Scientist: The target is the Immunity MXAN-0049 protein domain-containing protein from Enterobacteriaceae: MYYRVTETYDDDLYTDATVINMEDVMSFRVTIPQKLGNSFPLLHLKLDSDLRPNDYFKSGPFVIVSSKMKAILESFNAEYEFFDVVITSDKTTYPKGDYFFAHLLCAIDFINKKQSIYKPYDSNDAFIEKVEKLIINERTLHGSPVAMLKNCFENITIYQDKLVEKLIKESVLGIEYEKLTSEI

The starting nanobody, numbered sequentially along its chain, is: EVQLVESGGGVVQPGGSLRLSCAASGLTLDLFNMYWYRQAAGIERELIASIYSWGFTRYVDSVKGRFTISRDNSENTMYLQMNSLRAEDTGLYYCARGPMWWLEPDPEELYWGQGTLVTVSS

Modelled complex:
């Protein structure tokens, strides 16, 4: 069983952070499930408040996770590269090791196109622009703990139920979970 | 079918202002990185402004402080506000769409509009 995961929309919990060294990272293809490698620079973020950042949040195309969430993802052998991040606010610095850019390397064509409702990007049905109703073919995942939808411009990331259960048990903050239909 | 239609071009005196529009159909604008290019006669198209899917904007130095890129997702339209126009701003202005995974656009993989002409002359 799988869940779609997104950043929380709860105003009381939302983390708003901006990448302040975008020029250093613009040449990297950070949304493609391919290794970025050891040349990826230190990512610098600035918070809009002095509140501690969530365990999971997004800043532009970058998914940022706490060291706690990183450890959980690693314990499931989730296919990520993790890169150092420094996060600052007016009063606080979160140094390397507190938070990471989590770059997902696993992309699978898990969509059931016959039962899903989606907008094709092209006439060949090779790429998907947006998914309105997601039905998945769970067998294509082969028990993968985390995957993004292959060939889709909308970023759709799904987590396995065992991983979601662990994240909830450990009080990982900042994630919204949507349970997915996979049997039809 | 995806379409990008530019409008708002015209003739203006130096120091004047114009607002260009790029109306999108057949796509959800905020899923993509969007760009303005310009092309002077005999020159290759030049990237001048970018707006990324999450709202981050970039400008080339020659237009920074004078031009402002923006979008209205409810109208599915991107804009370029051009102030303090100069004769060297004369050219054909194109909007273009790139996928979210490209922060530095490859012109060969962009989807292009038809262009709108801006002439800055006295």
């Amino acid at each position: 069983m799988y869940y779609r995961v997104t950043e929380t929309y709860d105003d009381d919990l939302y983390t708003d952070a901006t990448v302040i060294n975008m020029e250093d990272v613009m040449s990297f293809r950070v949304t493609i499930p391919q290794k970025l490698g050891n040349s990826f620079p230190l990512l610098h973020l600035k918070l809009d408040s002095d509140l501690r950042p969530n365990d999971y949040f997004k800043s532009g195309p970058f998914v940022i996770v706490s060291s706690k969430m990183k450890a959980i993802l690693e314990s499931f052998n989730a296919e990520y590269e993790f890169f150092d991040v420094v996060i600052t606010s007016d009063k606080t610095t979160y140094p390397k090791g507190d938070y990471f850019f989590a770059h997902l390397l696993c992309a699978i064509d898990f969509i059931n196109k016959k039962q899903s409702i989606y907008k094709p990007y092209d006439s060949n049905d090779a790429f998907i622009e947006k998914v309105e109703k997601l039905i998945i073919n769970e067998r294509t995942l082969h028990g993968s703990p985390v995957a993004m939808l292959k060939n889709c411009f909308e970023n759709i990331t799904i987590y396995q139920d065992k991983l979601v259960e662990k994240l909830i048990k450990e009080s990982v903050l900042g994630i919204e979970y949507e349970k997915l239909t996979s049997e039809i | 079918e995806v379409q990008l239609v530019e409008s708002g071009g015209g003739v203006v005196q130096p120091g004047g202002s114009l607002r260009l529009s790029c109306a999108a159909s057949g796509l959800t604008l905020d899923l993509f990185n969007m760009y303005w290019y310009r092309q002077a006669a005999g020159i290759e198209r030049e990237l001048i402004a970018s707006i990324y899917s999450w709202g981050f904007t970039r400008y080339v130095d020659s237009v920074k402080g004078r031009f402002t890129i923006s979008r209205d997702n409810s109208e599915n339209t991107m804009y370029l506000q051009m102030n303090s126009l100069r004769a060297e701003d004369t050219g054909l202005y194109y909007c273009a769409r790139g996928p979210m995974w490209w922060l530095e656009p490859d012109p060969e993989e962009l989807y292009w509009g038809q262009g709108t002409l801006v002439t800055v002359s006295s």

Colleague: All the structures and binding changes here are computed, not measured.

Scientist: Might the binder with L103Y and E104Y in CDR3 be expected to bind more poorly?

Colleague: Yes, poorer binding is expected. Binder Leu103 and Glu104 both rest against target Met26. With the tyrosines, no reliable complex is predicted, so there are no new contacts to compare, and neither mutation can be blamed alone.

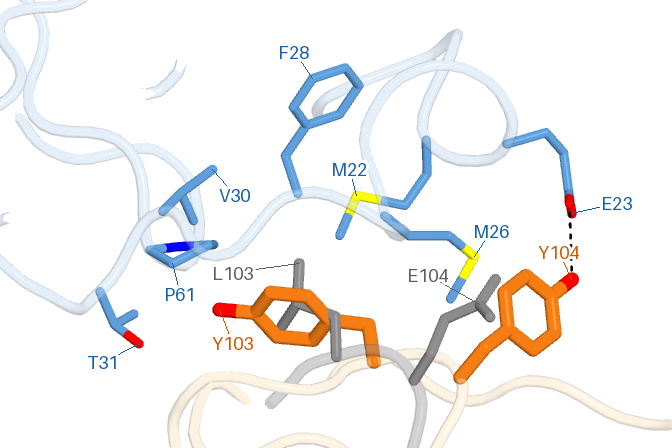
L103Y and E104Y near target Met22, Met26 and Val30, with old side chains gray, new ones orange and target residues blue. Throughout, dashed lines are the polar contacts of just the one model drawn; the discussion ignores those that don't recur across predictions.

Scientist: Would the design with E104D alone be predicted to bind less well than the template, our best design so far?

Colleague: Yes, weaker binding is predicted, and the binder's placement becomes uncertain. Aspartate keeps the charge but is one carbon shorter, so it may lose glutamate's contact with target Met26.

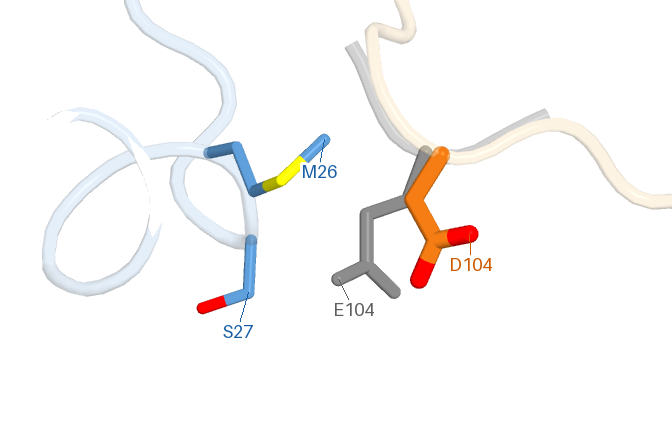
E104D beside target Met26 and Ser27.

Scientist: Is W54N, in CDR2, expected to keep, gain or lose binding?

Colleague: It is likely to lose a great deal. Binder Trp54 lies against target Met22, Gly60 and Pro61, a largely nonpolar patch suited to a broad ring. Small, polar asparagine probably cannot cover it, and no convincing binding mode emerges.

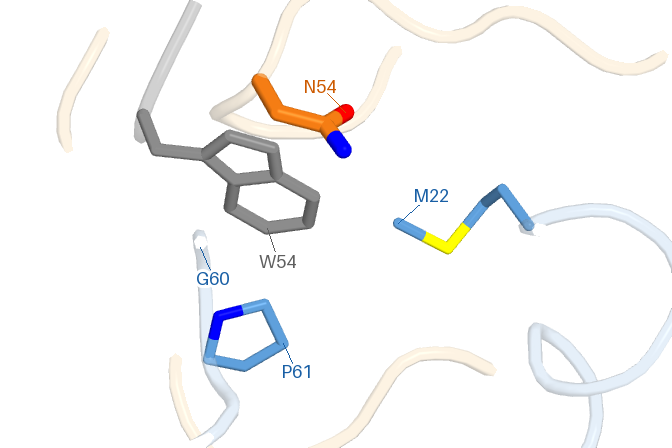
W54N with target Met22, Gly60 and Pro61.

Scientist: What's the predicted effect of W54F with W102E or two?

Colleague: Strongly negative. The ring on that same patch shrinks, while CDR3 gives up the tryptophan lying against target Arg29. Glutamate could in principle pair with arginine, but the modelled complex is too uncertain to show that. Either mutation could be responsible.

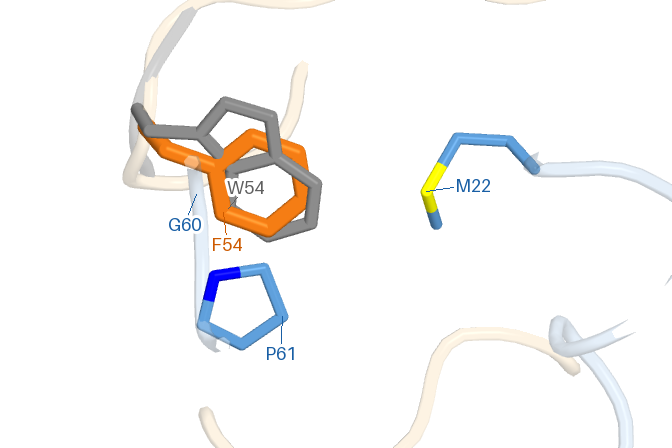
W54F overlaid on the template's pose, with target Met22, Gly60 and Pro61.

Scientist: If T28Y went into CDR1, would the complex be more or less stable?

Colleague: Much less stable, by prediction. Binder Thr28 makes a backbone hydrogen bond with target Glu129. A bulky ring might disturb the loop in this setting, but without a dependable structure the cause stays open.

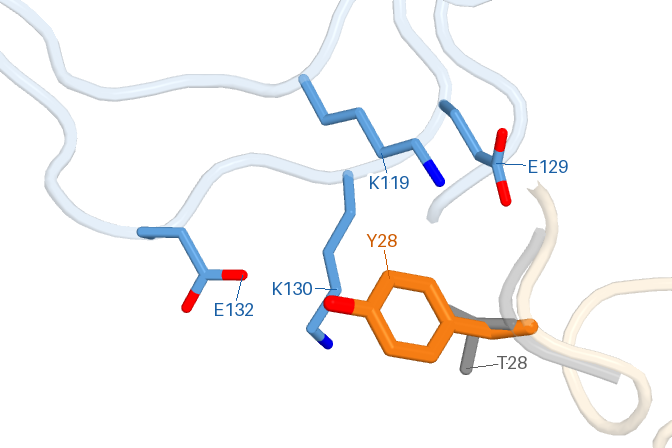
T28Y among target Lys119, Glu129, Lys130 and Glu132.

Scientist: Might F56Y, in CDR2, be expected to bind more poorly?

Colleague: No, it is predicted to bind better. Tyrosine keeps phenylalanine's contact with target Met22 and adds a hydrogen bond to target Glu23. A ring tipped with a hydroxyl seems to suit this border between nonpolar and acidic surface. This design becomes the template.

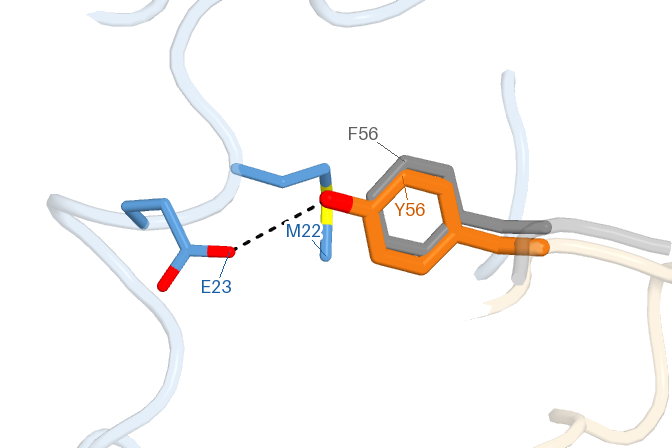
F56Y beside target Met22 and Glu23.

Scientist: Would W54M with R97W be expected to bind less well than that template?

Colleague: Yes, far weaker binding is predicted. Flexible methionine replaces the binder's flat Trp54, and CDR3 loses Arg97, which leans on target Tyr121 and hydrogen-bonds to it. The binder cannot be placed reliably, and the two effects cannot be separated.

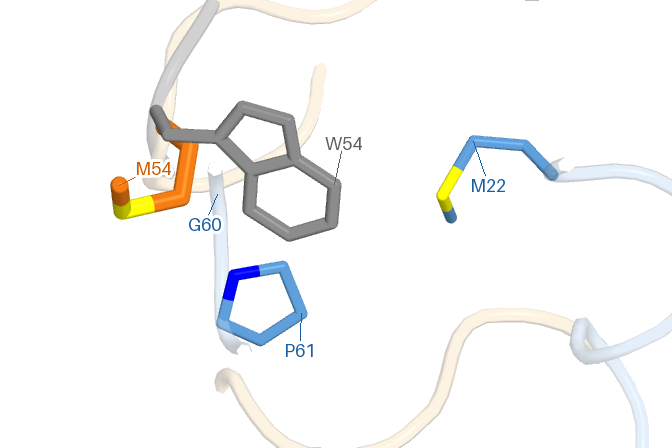
W54M overlaid on the template's pose, with target Met22, Gly60 and Pro61.

Scientist: Is L27H with E104V expected to keep, gain or lose binding?

Colleague: It is likely to keep it, so the template stays. In CDR1, Leu27 only grazes target Lys119 and Glu129, whereas histidine meets target Tyr121 and Glu129, hydrogen-bonding to the latter. Binder Val104 still touches target Met26, suggesting that packing matters more than charge there, though the mutations could offset each other.

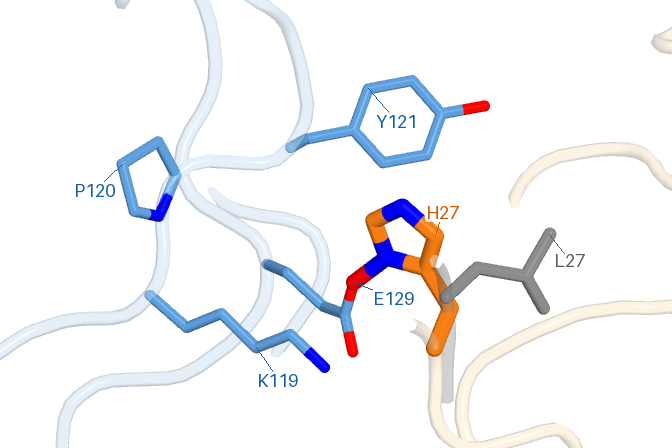
L27H near target Lys119, Tyr121 and Glu129.

Scientist: What's the predicted effect of L27A with T28Y?

Colleague: Neutral, and neither is carried forward. Binder Ala27, like leucine, hardly reaches the target. Binder Tyr28 keeps the backbone bond to target Glu129, trades threonine's other bond there for one to Glu132, and lies against Lys119, Glu129 and Lys130. Elsewhere, binder Arg97 loses its packing with target Tyr121, and binder Trp101 its backbone bond to target Thr31. The smaller neighbour may be why tyrosine is now tolerated, but the template has also changed.

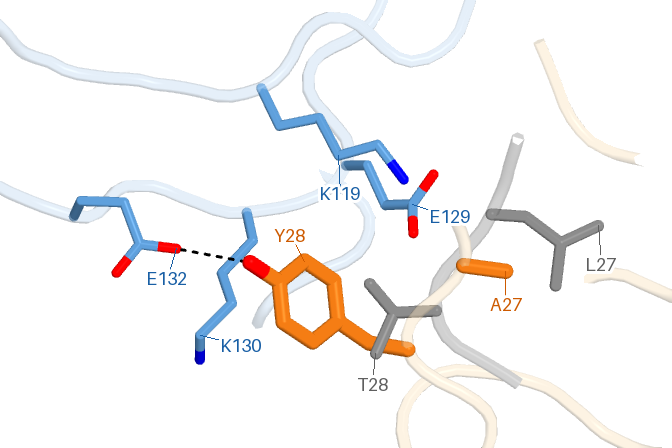
L27A and T28Y with target Lys119, Glu129, Lys130 and Glu132.

Scientist: If Y52K and L103W went in, would the complex be more or less stable?

Colleague: It is predicted to be far less stable. Binder Tyr52, in CDR2, and Leu103 both touch target Met26. Lysine brings charge to a nonpolar contact and tryptophan may be too large, but no trustworthy structure emerges to tell these explanations apart.

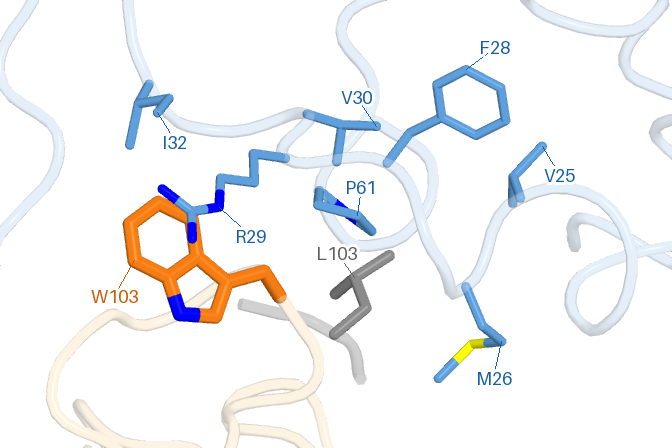
L103W overlaid on the template's pose, near target Met26, Val30 and Pro61.

Scientist: Might L103F alone be expected to bind more poorly?

Colleague: No, better binding is expected. Where leucine reaches only target Met26, phenylalanine also meets Met22, Val30 and Pro61. Its ring apparently fills this hydrophobic patch more completely, and it joins the template.

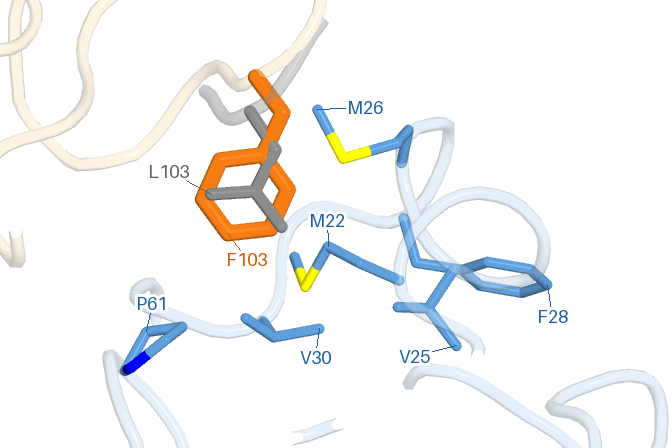
L103F among target Met22, Met26, Val30 and Pro61.

Scientist: Would R97Y with P99F, both in CDR3, be expected to bind less well than the template?

Colleague: No, better binding is predicted, and both are kept. Binder Tyr97 preserves arginine's hydrogen bond and packing with target Tyr121. Binder Pro99 only brushes target Phe153, while Phe99 sits against both Tyr121 and Phe153. This aromatic cluster may outweigh binder Phe103 losing contact with target Pro61, though the credit belongs to the pair.

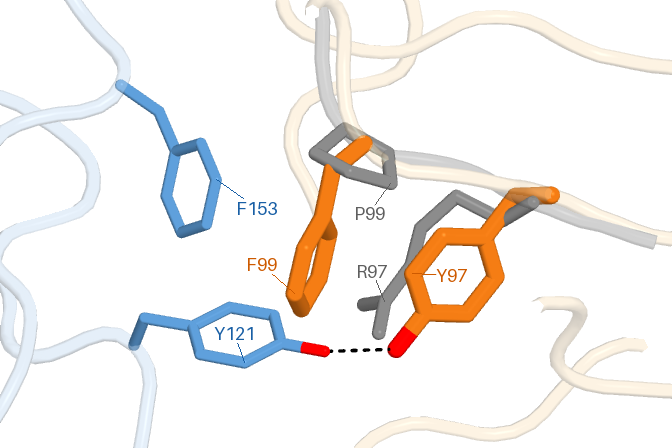
R97Y and P99F with target Tyr121 and Phe153.

Scientist: Is T28S expected to keep, gain or lose binding?

Colleague: It is likely to keep it. Serine retains the hydroxyl and the hydrogen bonding to target Glu129, and adds a bond to target Lys130. Binder Leu31 also gains contact with Lys130, while binder Phe32 loses contact with Glu129. With no clear net benefit, the template keeps threonine.

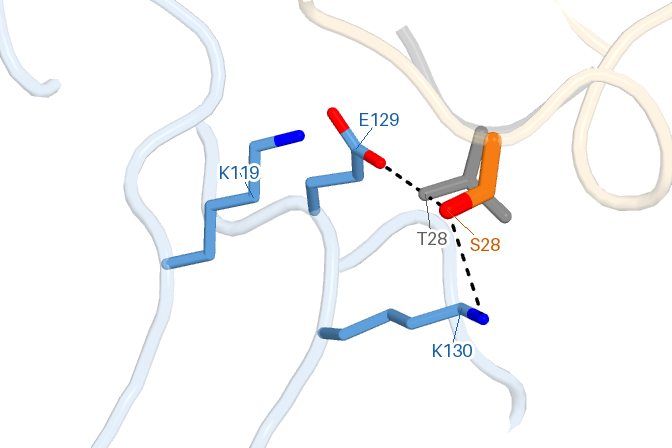
T28S near target Lys119, Glu129 and Lys130.

Scientist: What's the predicted effect of F99Q?

Colleague: Negative. Glutamine still touches target Phe153 but no longer Tyr121. Binder Tyr97 also loses its packing there, as do binder Leu31 with target Glu154 and binder Tyr56 with target Met26. This suggests that the Phe99 ring helps hold the aromatic cluster together.

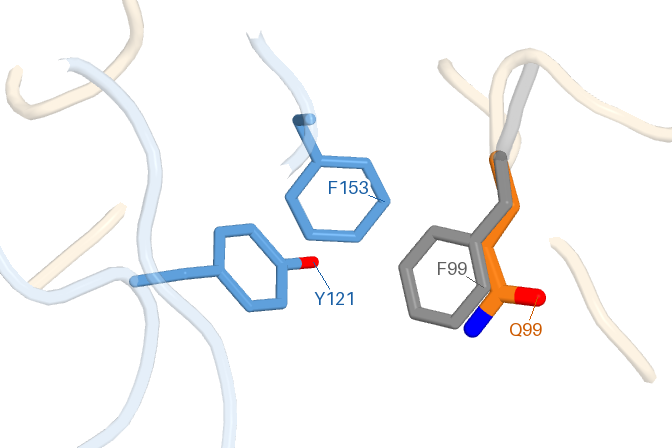
F99Q beside target Tyr121 and Phe153.

Scientist: If Y111F went into CDR3, would the complex be more or less stable?

Colleague: About equally stable, as modelled. Either ring only skims target Tyr121, so the hydroxyl probably contributes little. The template is unchanged.

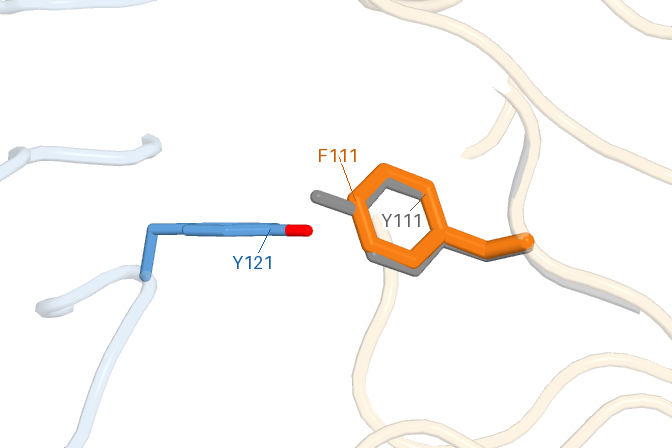
Y111F with target Tyr121.

Scientist: Might Y56A with R58N, both in CDR2, be expected to bind more poorly?

Colleague: Yes, much poorer binding is expected. Binder Tyr56 covers target Met22 and Met26 and hydrogen-bonds to Glu23, while binder Arg58 forms a salt bridge with Glu23 and touches Met26. Alanine makes no lasting contact, and asparagine scarcely reaches Met26. Binder Tyr52, Trp54 and Met100 lose contacts too, and gains at binder Trp101 and Phe103 apparently cannot compensate.

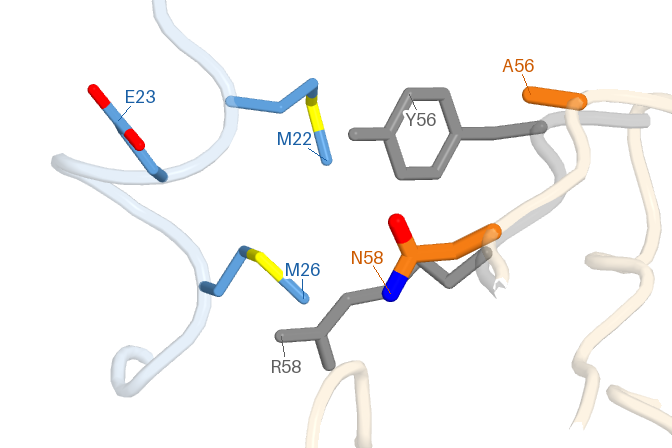
Y56A and R58N with target Met22, Glu23 and Met26.

Scientist: Would Y56Q alone be predicted to bind less well than the template?

Colleague: Yes, far weaker binding is expected. Glutamine merely grazes target Thr18, Val19 and Met22, without tyrosine's packing or its bond to Glu23. Binder Tyr52, Tyr97 and Met100 also lose packing, although binder Trp101 gains some with target Arg29. A polar group without the ring seems insufficient.

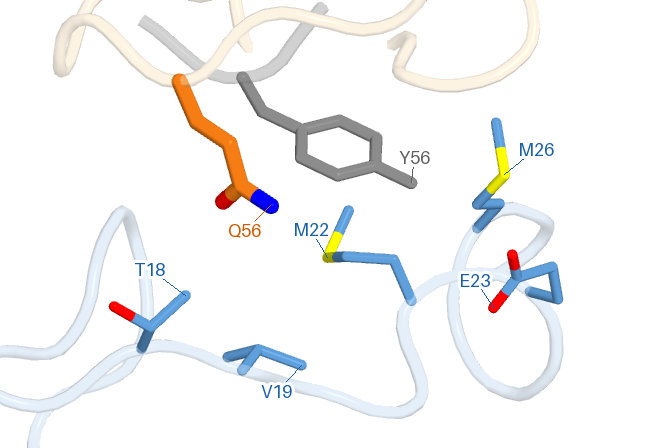
Y56Q near target Thr18, Val19, Met22, Glu23 and Met26.

Scientist: Which design is best overall?

Colleague: The one carrying F56Y, R97Y, P99F and L103F, which has a confidently modelled interface and is predicted to bind far better than the start: EVQLVESGGGVVQPGGSLRLSCAASGLTLDLFNMYWYRQAAGIERELIASIYSWGYTRYVDSVKGRFTISRDNSENTMYLQMNSLRAEDTGLYYCAYGFMWWFEPDPEELYWGQGTLVTVSS

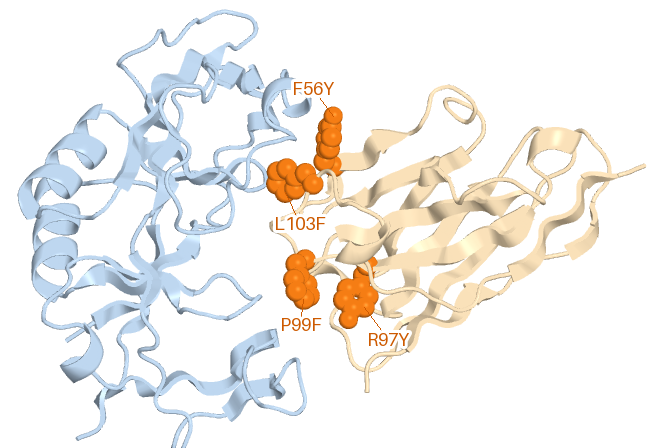
The final complex, with the target pale blue, the binder pale orange and side chains that differ from the start as orange spheres.

Scientist: So what does this target want from a binder?

Colleague: The predictions favor aromatic rings on two patches. Around target Met22 and Met26, they favor binder Trp54, Tyr56 and Phe103, with Tyr56 and Arg58 also bonding to target Glu23. Around target Tyr121 and Phe153, they favor binder Tyr97 together with Phe99. At binder position 28, either threonine or serine maintains the hydrogen bonding to target Glu129, while positions 27 and 111 appear tolerant.

They disfavor replacing the binder's rings at 54, 56 or 99 with polar amides, shortening Glu104 to aspartate, and introducing Tyr28 on its own. Tyrosine and tryptophan at 103 appear only in paired mutations that fare worse, so phenylalanine is the best-supported choice there.